# Designing a nanobody against Clostridium pyruvate kinase

The target, pyruvate kinase from Clostridium (possibly a single domain): MRIIIDRFEDDMAICEKEDRSTIEIEKNKIPIGAKEGTILIVHNDKIVIDKKSTDNKKYKIESLLKDLFS

The starting nanobody, numbered sequentially like the target: QVQLVESGGGLVQAGGSLRLSCAASGSSLRLLGSGWYRQAPGKQRELVATIYSDGEITYADSVKGRFTISRDNAKNTVYLQMNSLKPEDTAVYYCRHAYLDYDELVSYWGQGTQVTVSS

Predicted complex (target, then binder):
Amino acid sequence: MRIIIDRFEDDMAICEKEDRSTIEIEKNKIPIGAKEGTILIVHNDKIVIDKKSTDNKKYKIESLLKDLFS
Amino acid sequence: QVQLVESGGGLVQAGGSLRLSCAASGSSLRLLGSGWYRQAPGKQRELVATIYSDGEITYADSVKGRFTISRDNAKNTVYLQMNSLKPEDTAVYYCRHAYLDYDELVSYWGQGTQVTVSS
Repeated sequence: MRIIIDRFEDDMAICEKEDRSTIEIEKNKIPIGAKEGTILIVHNDKIVIDKKSTDNKKYKIESLLKDLFS
Repeated sequence: QVQLVESGGGLVQAGGSLRLSCAASGSSLRLLGSGWYRQAPGKQRELVATIYSDGEITYADSVKGRFTISRDNAKNTVYLQMNSLKPEDTAVYYCRHAYLDYDELVSYWGQGTQVTVSS
């Protein structure tokens, strides 16, 4: 399952699934280095950063905001 | 549909300060990043500052140290604090928000707010 961190509240990470529904994950289960906007893969209670997808999305957002004509 | 409304512009003397606000309404979409832009008469629009959902911030060299971008997620609002204003900062200032709508990246522009810095 692929999810994205929307925000942190207290000891929880508030994440969004691909169907736009919300899932809450305890901060102590979140991989080190994950922050708002980080894409995670959840499989059998293992949670890892999808670094390739995270970096690619960041590049697309940066390109969009730098494109003055869009 | 997302609507962005800038406010806080106006006339100020050189050396003064203004705080621009960009309030978003009508969106349940996930905000991925925002920017402030400006366009002086007869000039190209330029990027002034960006803020991303991961907390990264960038500034144009011409405003570094004088302007500060910030956001308040609870109010769906992005700000531009402008200090030590110069006549060269005179422009219409626009905000822009980038959202993720399912797998599509979309953005919206505000209507613009005039900033005039007199010497």

All structures and outcomes here are a model's predictions, plausible but never measured.

## Variant 1: Y102D

Y102D, in CDR3, was predicted to be neutral, and the parent sequence was retained. The binder's Tyr102 had rested against target Arg20. Aspartate formed a salt bridge with that arginine, but neighboring binder Asp101 lost its own, so one ion pair apparently just replaced another.

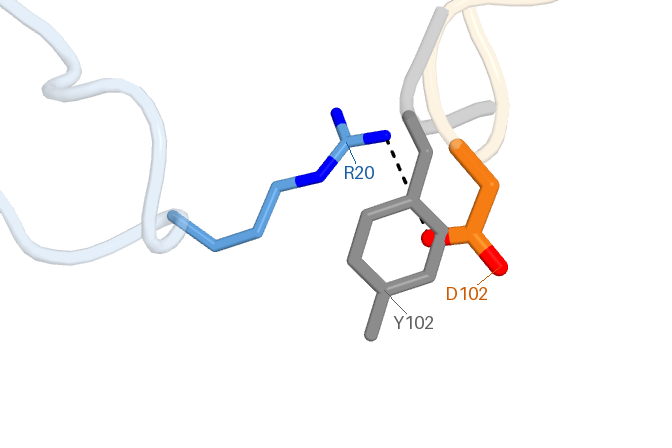
Y102D beside target Arg20, with the old side chain gray, the new one orange and target residues blue. Throughout, dashed lines are the polar contacts of just the one model drawn; only those that persist from model to model count as bonds in the text.

## Variant 2: S28W, L32E, V106Y

Together, S28W, L32E and V106Y were expected to help, and this variant became the parent sequence. In CDR1, binder Glu32 kept leucine's contact with target Ile61 and added a salt bridge to Lys57 on the same helix. Binder Trp28 covered target Glu16 and Arg20, hydrogen-bonding to the former, where serine had hardly reached. Binder position 106 stayed peripheral. No swap could be credited alone.

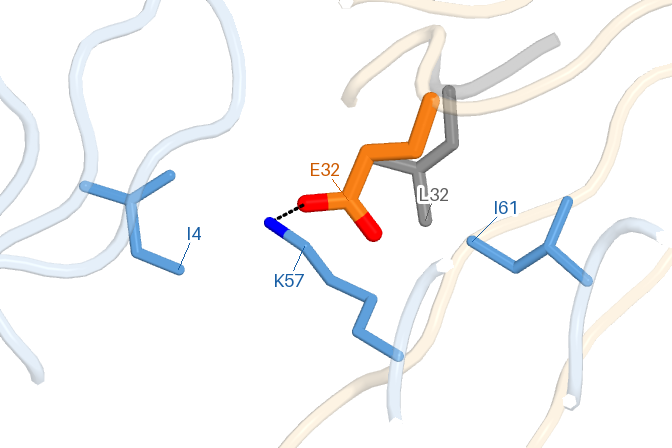
L32E with target Ile4, Lys57 and Ile61.

## Variant 3: R30N, S53R, D54Q, Y106R

The combination of R30N, S53R, D54Q and Y106R was predicted to be deleterious and was discarded. Binder positions 30 and 54 traded salt bridges with target Glu16 and Lys58 for hydrogen bonds. In CDR2, the new Arg53 paired with target Asp6 but also approached the positive Lys57. One strained ion pair probably could not repay two lost ones.

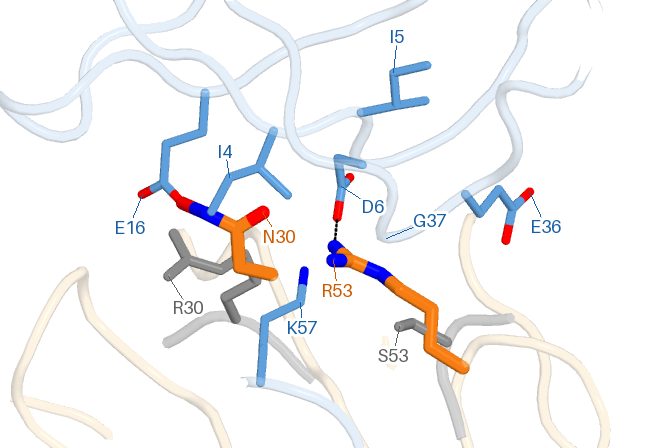
S53R and R30N near target Asp6, Glu16 and Lys57.

## Variant 4: R96W

R96W was expected to hurt severely and was rejected. The binder's Arg96, at the base of CDR3, had lain along target Leu64 and Leu65 while hydrogen-bonding to the Leu64 backbone. With tryptophan, the binder could not be placed reliably. A rigid ring probably cannot imitate arginine's flexible stem and polar tip here.

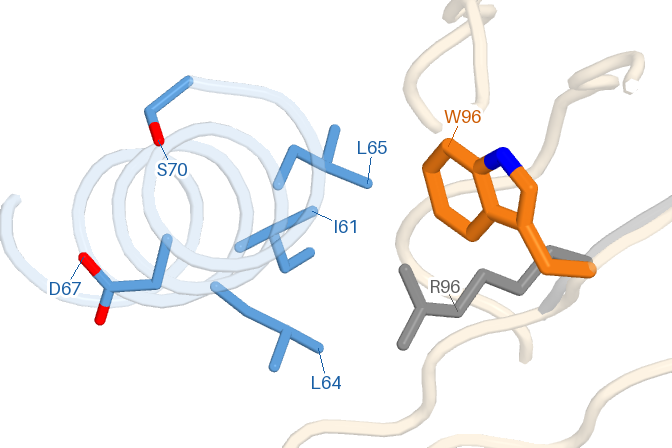
R96W near target Leu64, Leu65 and Asp67.

## Variant 5: R30K, L100V, D101K, Y102K

R30K, L100V, D101K and Y102K were jointly predicted to be deleterious, leaving the parent sequence in place. Binder Lys30 lacked arginine's salt bridge to target Glu16 and sat near the positive Arg7. Binder Lys101 gave up the bridge to target Arg20, Lys102 left target Glu18, and Val100 shifted from target Lys60 to Ile61. The added positive charge seemed poorly suited to Arg20's surroundings.

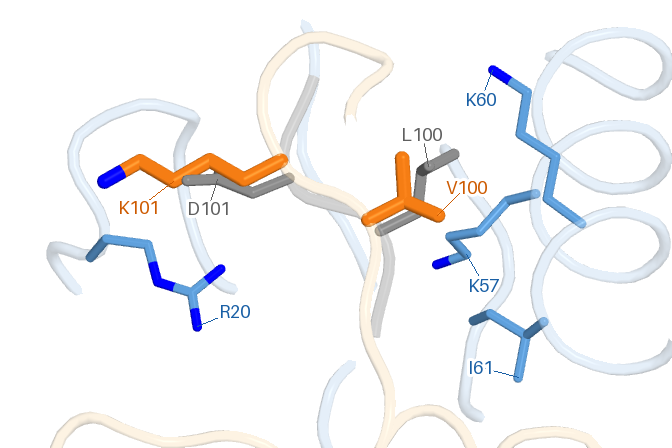
L100V and D101K with target Arg20, Lys57, Lys60 and Ile61.

## Variant 6: Y52D, S53G, D54E

The CDR2 swaps Y52D, S53G and D54E were expected to hurt and were dropped. Binder Tyr52 had spanned target Lys58, Ile61, Glu62 and Leu65. Aspartate lost that coverage and put a negative charge beside Glu62, a likely penalty. Binder Glu54 bridged to target Lys35 instead of Lys58, while Gly53 remained marginal.

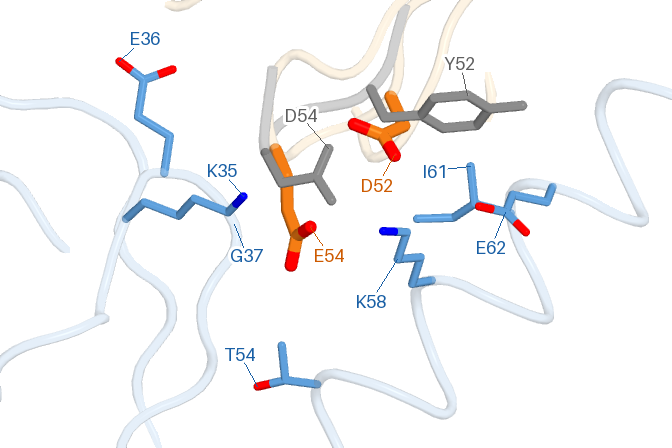
Y52D and D54E among target Lys35, Lys58, Ile61 and Glu62.

## Variant 7: E32G, G33T, R96K, Y99T

E32G, G33T, R96K and Y99T were predicted to be strongly deleterious as a set, and none was kept. No dependable binding arrangement emerged. Binder Gly33 and Tyr99 had only grazed the helix, whereas Glu32 had paired with target Lys57 and Arg96 had held target Leu64 and Leu65. Disturbing these two anchors was a plausible cause, though unproven.

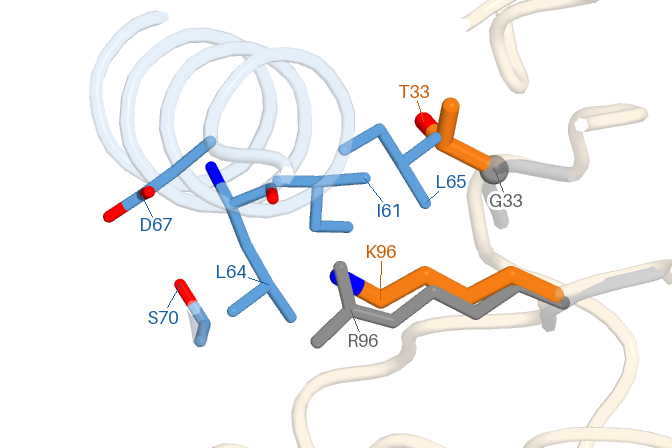
R96K and G33T laid onto the earlier design's pose, near target Ile61, Leu64 and Leu65.

## Variant 8: Y102T

For Y102T the prediction was neutral, so the parent sequence stood. Binder Tyr102 had touched target Glu18 and hydrogen-bonded to its backbone, while threonine made no lasting contact. Those interactions were apparently dispensable.

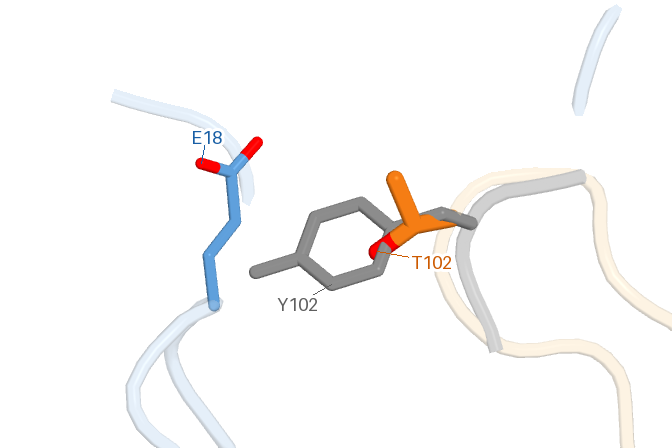
Y102T near target Glu18.

## Variant 9: E32D

E32D was predicted to be beneficial and was carried forward. Like glutamate, binder Asp32 touched target Ile61 and formed a salt bridge with Lys57. Elsewhere, binder Asp54 and Ala74 gained contacts with target Lys35 and Arg7, although Trp28 lost its hydrogen bond to target Glu16. The shorter acid may have seated the binder better while preserving the charge pairing.

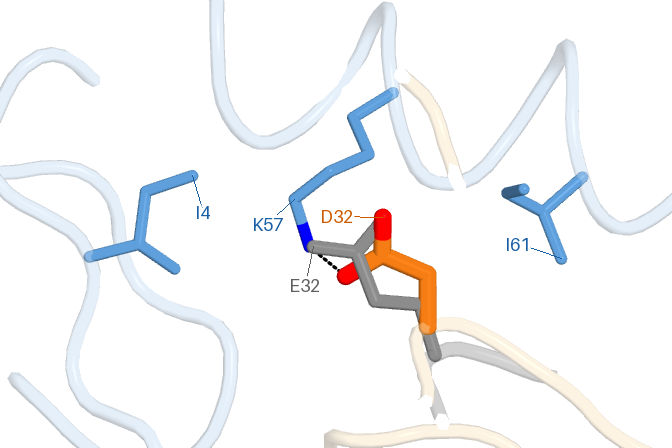
E32D with target Ile4, Lys57 and Ile61.

## Variant 10: L29R

L29R, in CDR1, was expected to make little difference and was not adopted. Binder Leu29 had scarcely reached target Arg20. Arginine lay against it and formed a salt bridge with target Glu16, but proximity to another positive side chain may have offset that attraction.

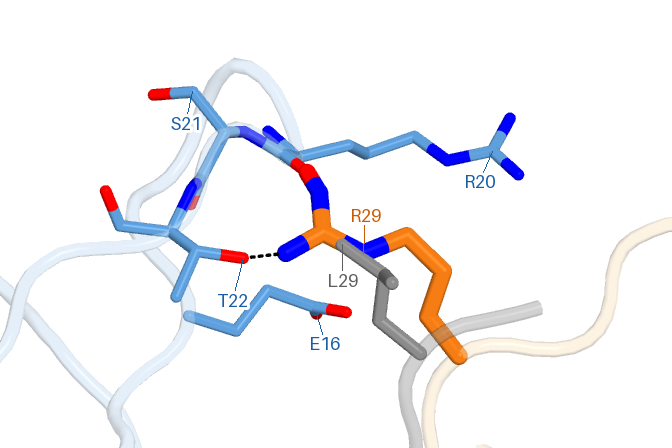
L29R near target Glu16 and Arg20.

## Variant 11: L29Y, D32K, D101Q

Combining L29Y, D32K and D101Q was expected to hurt greatly, and the variant was set aside. Binder Lys32 left target Lys57 and Ile61 for Leu65, as charge repulsion might suggest. Binder Gln101 lost the salt bridge to target Arg20, and Arg30 lost its bridge to target Glu16. Binder Tyr29 reached target Asp6 and Arg7, seemingly too little compensation.

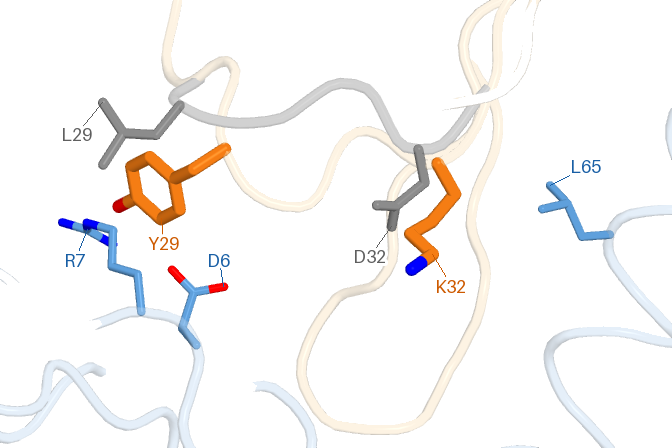
L29Y and D32K near target Asp6, Arg7 and Leu65, with the old binder laid onto the new pose.

## Variant 12: D32L, D54S, L105I

With D32L, D54S and L105I, the prediction was strongly deleterious, so the parent sequence stayed. Binder positions 32 and 54 lost their salt bridges to target Lys57 and Lys58. The binder shifted, bringing its Leu32 and Ile105 onto target Leu65 and pulling its Arg30 off target Ile4 and Glu16. The starting design had accommodated Leu32, so removing both acids together may have been what unsettled the pose.

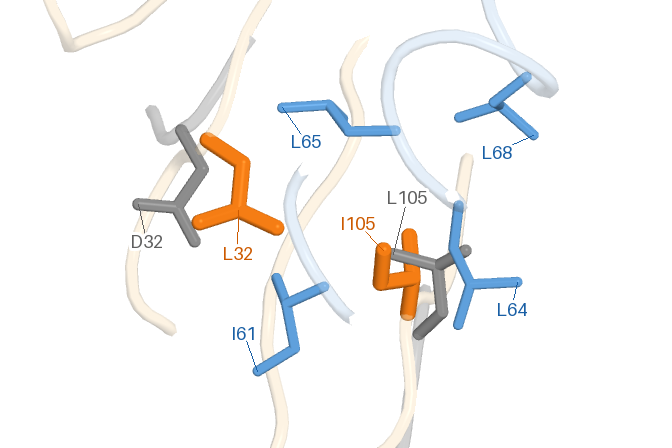
L105I and D32L near target Ile61, Leu64 and Leu65, with the old binder laid onto the new pose.

## Variant 13: W28S, L29R, R30H, Y102E

W28S, L29R, R30H and Y102E were together expected to help, giving a new parent sequence. Binder His30 gave up arginine's salt bridge but still touched target Ile4 and Glu16, adding a hydrogen bond to Asp6 and a backbone one with Glu16. Binder Arg29 replaced Trp28 against target Arg20 despite their shared charge, and Glu102 had no stable partner. Histidine's fit against the target's strands was a plausible, but not isolated, source of the gain.

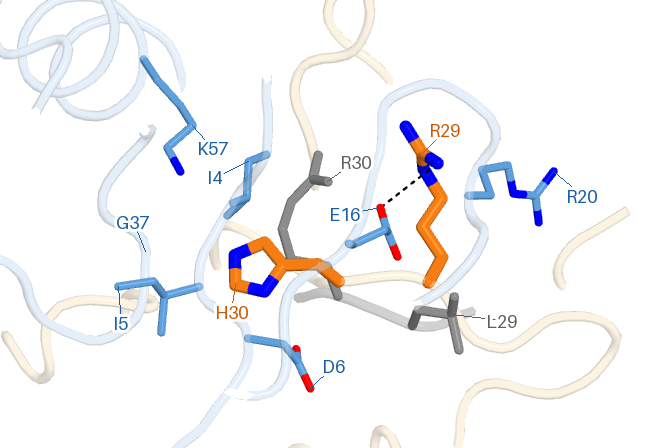
R30H and L29R with target Ile4, Asp6, Glu16 and Arg20.

## Variant 14: Y52P

On its own, Y52P was predicted to be deleterious and was not retained. Of the helix residues under binder Tyr52, proline reached only target Glu62, abandoning Lys58, Ile61 and Leu65. Binder Asp54 and Glu56 also lost their salt bridges to target Lys58. The aromatic ring probably both covered the helix and helped position those acids.

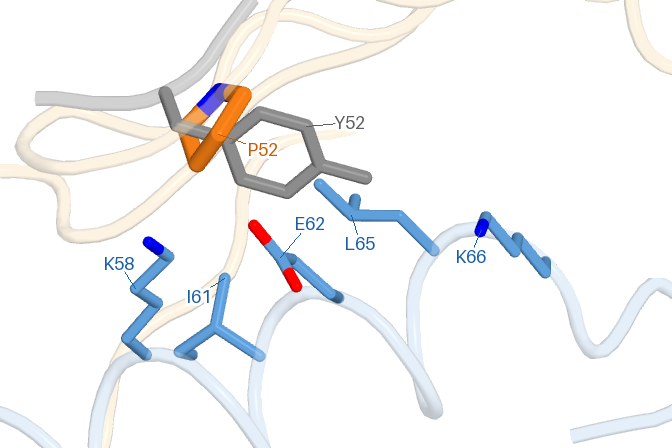
Y52P beside target Lys58, Ile61, Glu62 and Leu65.

## Variant 15: Y106I

Y106I, in CDR3, was predicted to be beneficial and joined the parent sequence. Both side chains merely grazed target Leu64, so direct contacts did not explain the result. Binder Ser53 gained a hydrogen bond to target Lys57, and Ala98 met target Ile61, suggesting an indirect adjustment of the loops.

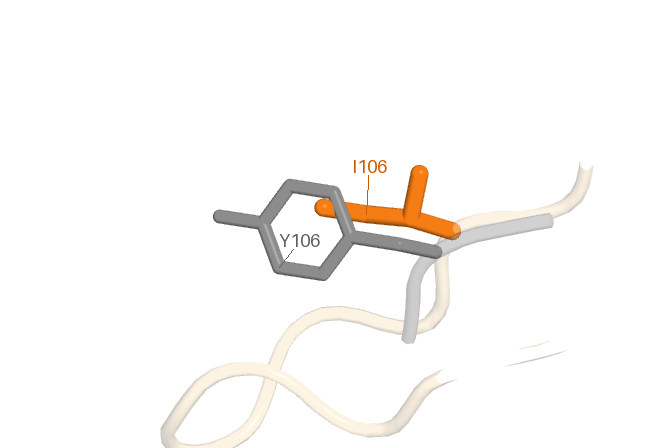
Y106I, with no target residue close enough to be drawn.

## Variant 16: G35K, D103N, L105P

G35K, D103N and L105P were collectively expected to hurt and were left behind. Binder Lys35, unlike glycine, engaged target Leu65 and paired with Asp67, but binder Tyr37 and Tyr52 lost their hold on Leu65. Binder Asn103 replaced a salt bridge to target Lys60 with a backbone hydrogen bond, and Pro105 lost leucine's contact with target Ile61. These losses apparently outweighed the additions.

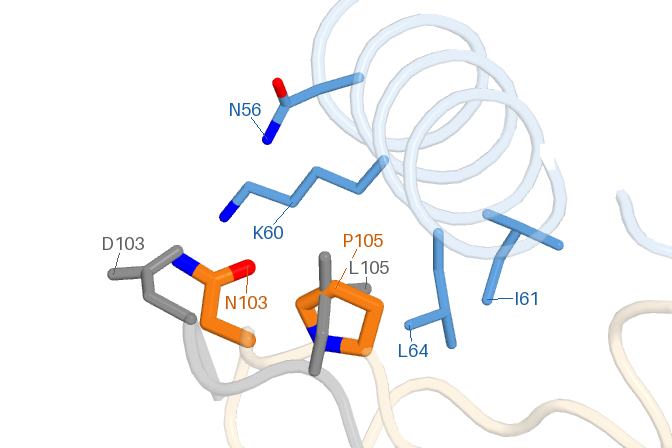
L105P and D103N near target Lys60, Ile61 and Leu64.

## Variant 17: H30F, L100F, L105P, S107R

H30F, L100F, L105P and S107R were predicted to be highly deleterious, and the parent sequence was kept. Binder Phe30 lacked histidine's hydrogen bonds and left target Ile4. Binder Phe100 spread over the helix, while Pro105 withdrew from target Lys60 and Ile61. Binder Arg107 engaged target Leu64, Asp67 and Ser70, but Arg96 no longer lay against Leu64. The larger side chains may have displaced better-fitting ones.

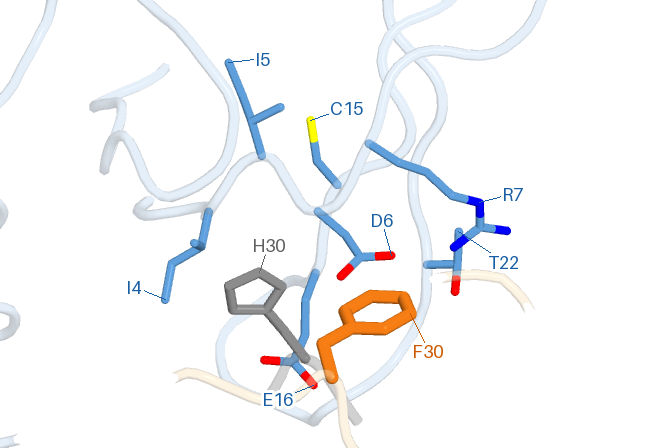
H30F among target Ile4, Asp6 and Glu16.

## The final design and the target's preferences

Variant 15 was the best overall, predicted to be far better than the start and to form a confidently modelled interface. It differed by L29R, R30H, L32D, Y102E and V106I.

Final sequence: QVQLVESGGGLVQAGGSLRLSCAASGSSRHLDGSGWYRQAPGKQRELVATIYSDGEITYADSVKGRFTISRDNAKNTVYLQMNSLKPEDTAVYYCRHAYLDEDELISYWGQGTQVTVSS

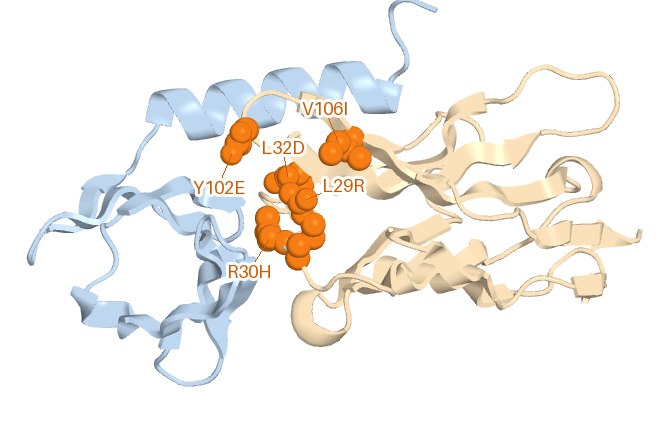
The final complex, with the target pale blue, the binder pale orange and side chains that differ from the start as orange spheres.

The predictions favored covering the target's hydrophobic Ile61, Leu64 and Leu65 with an aromatic binder Tyr52, an aliphatic Leu105 and the stem of Arg96. Binder Arg96 and framework Tyr37 also hydrogen-bonded to that helix's backbone.

Around this patch, they favored acids facing the target's positive residues: binder Asp32 for Lys57, Asp54 and Glu56 for Lys58, Asp103 for Lys60, and Asp101 for Arg20. At binder position 32, aspartate was preferred to glutamate. Against target Ile4, Asp6 and Glu16, the best design placed a hydrogen-bonding histidine at binder position 30. Binder position 102 tolerated several side chains, and peripheral position 106 did better with isoleucine than tyrosine.

The predictions argued against replacing binder Tyr52 or Arg96. They also disfavored, though only in combined swaps, neutralizing or reversing the binder's paired acids, placing proline at 105, and adding bulk that displaced established contacts.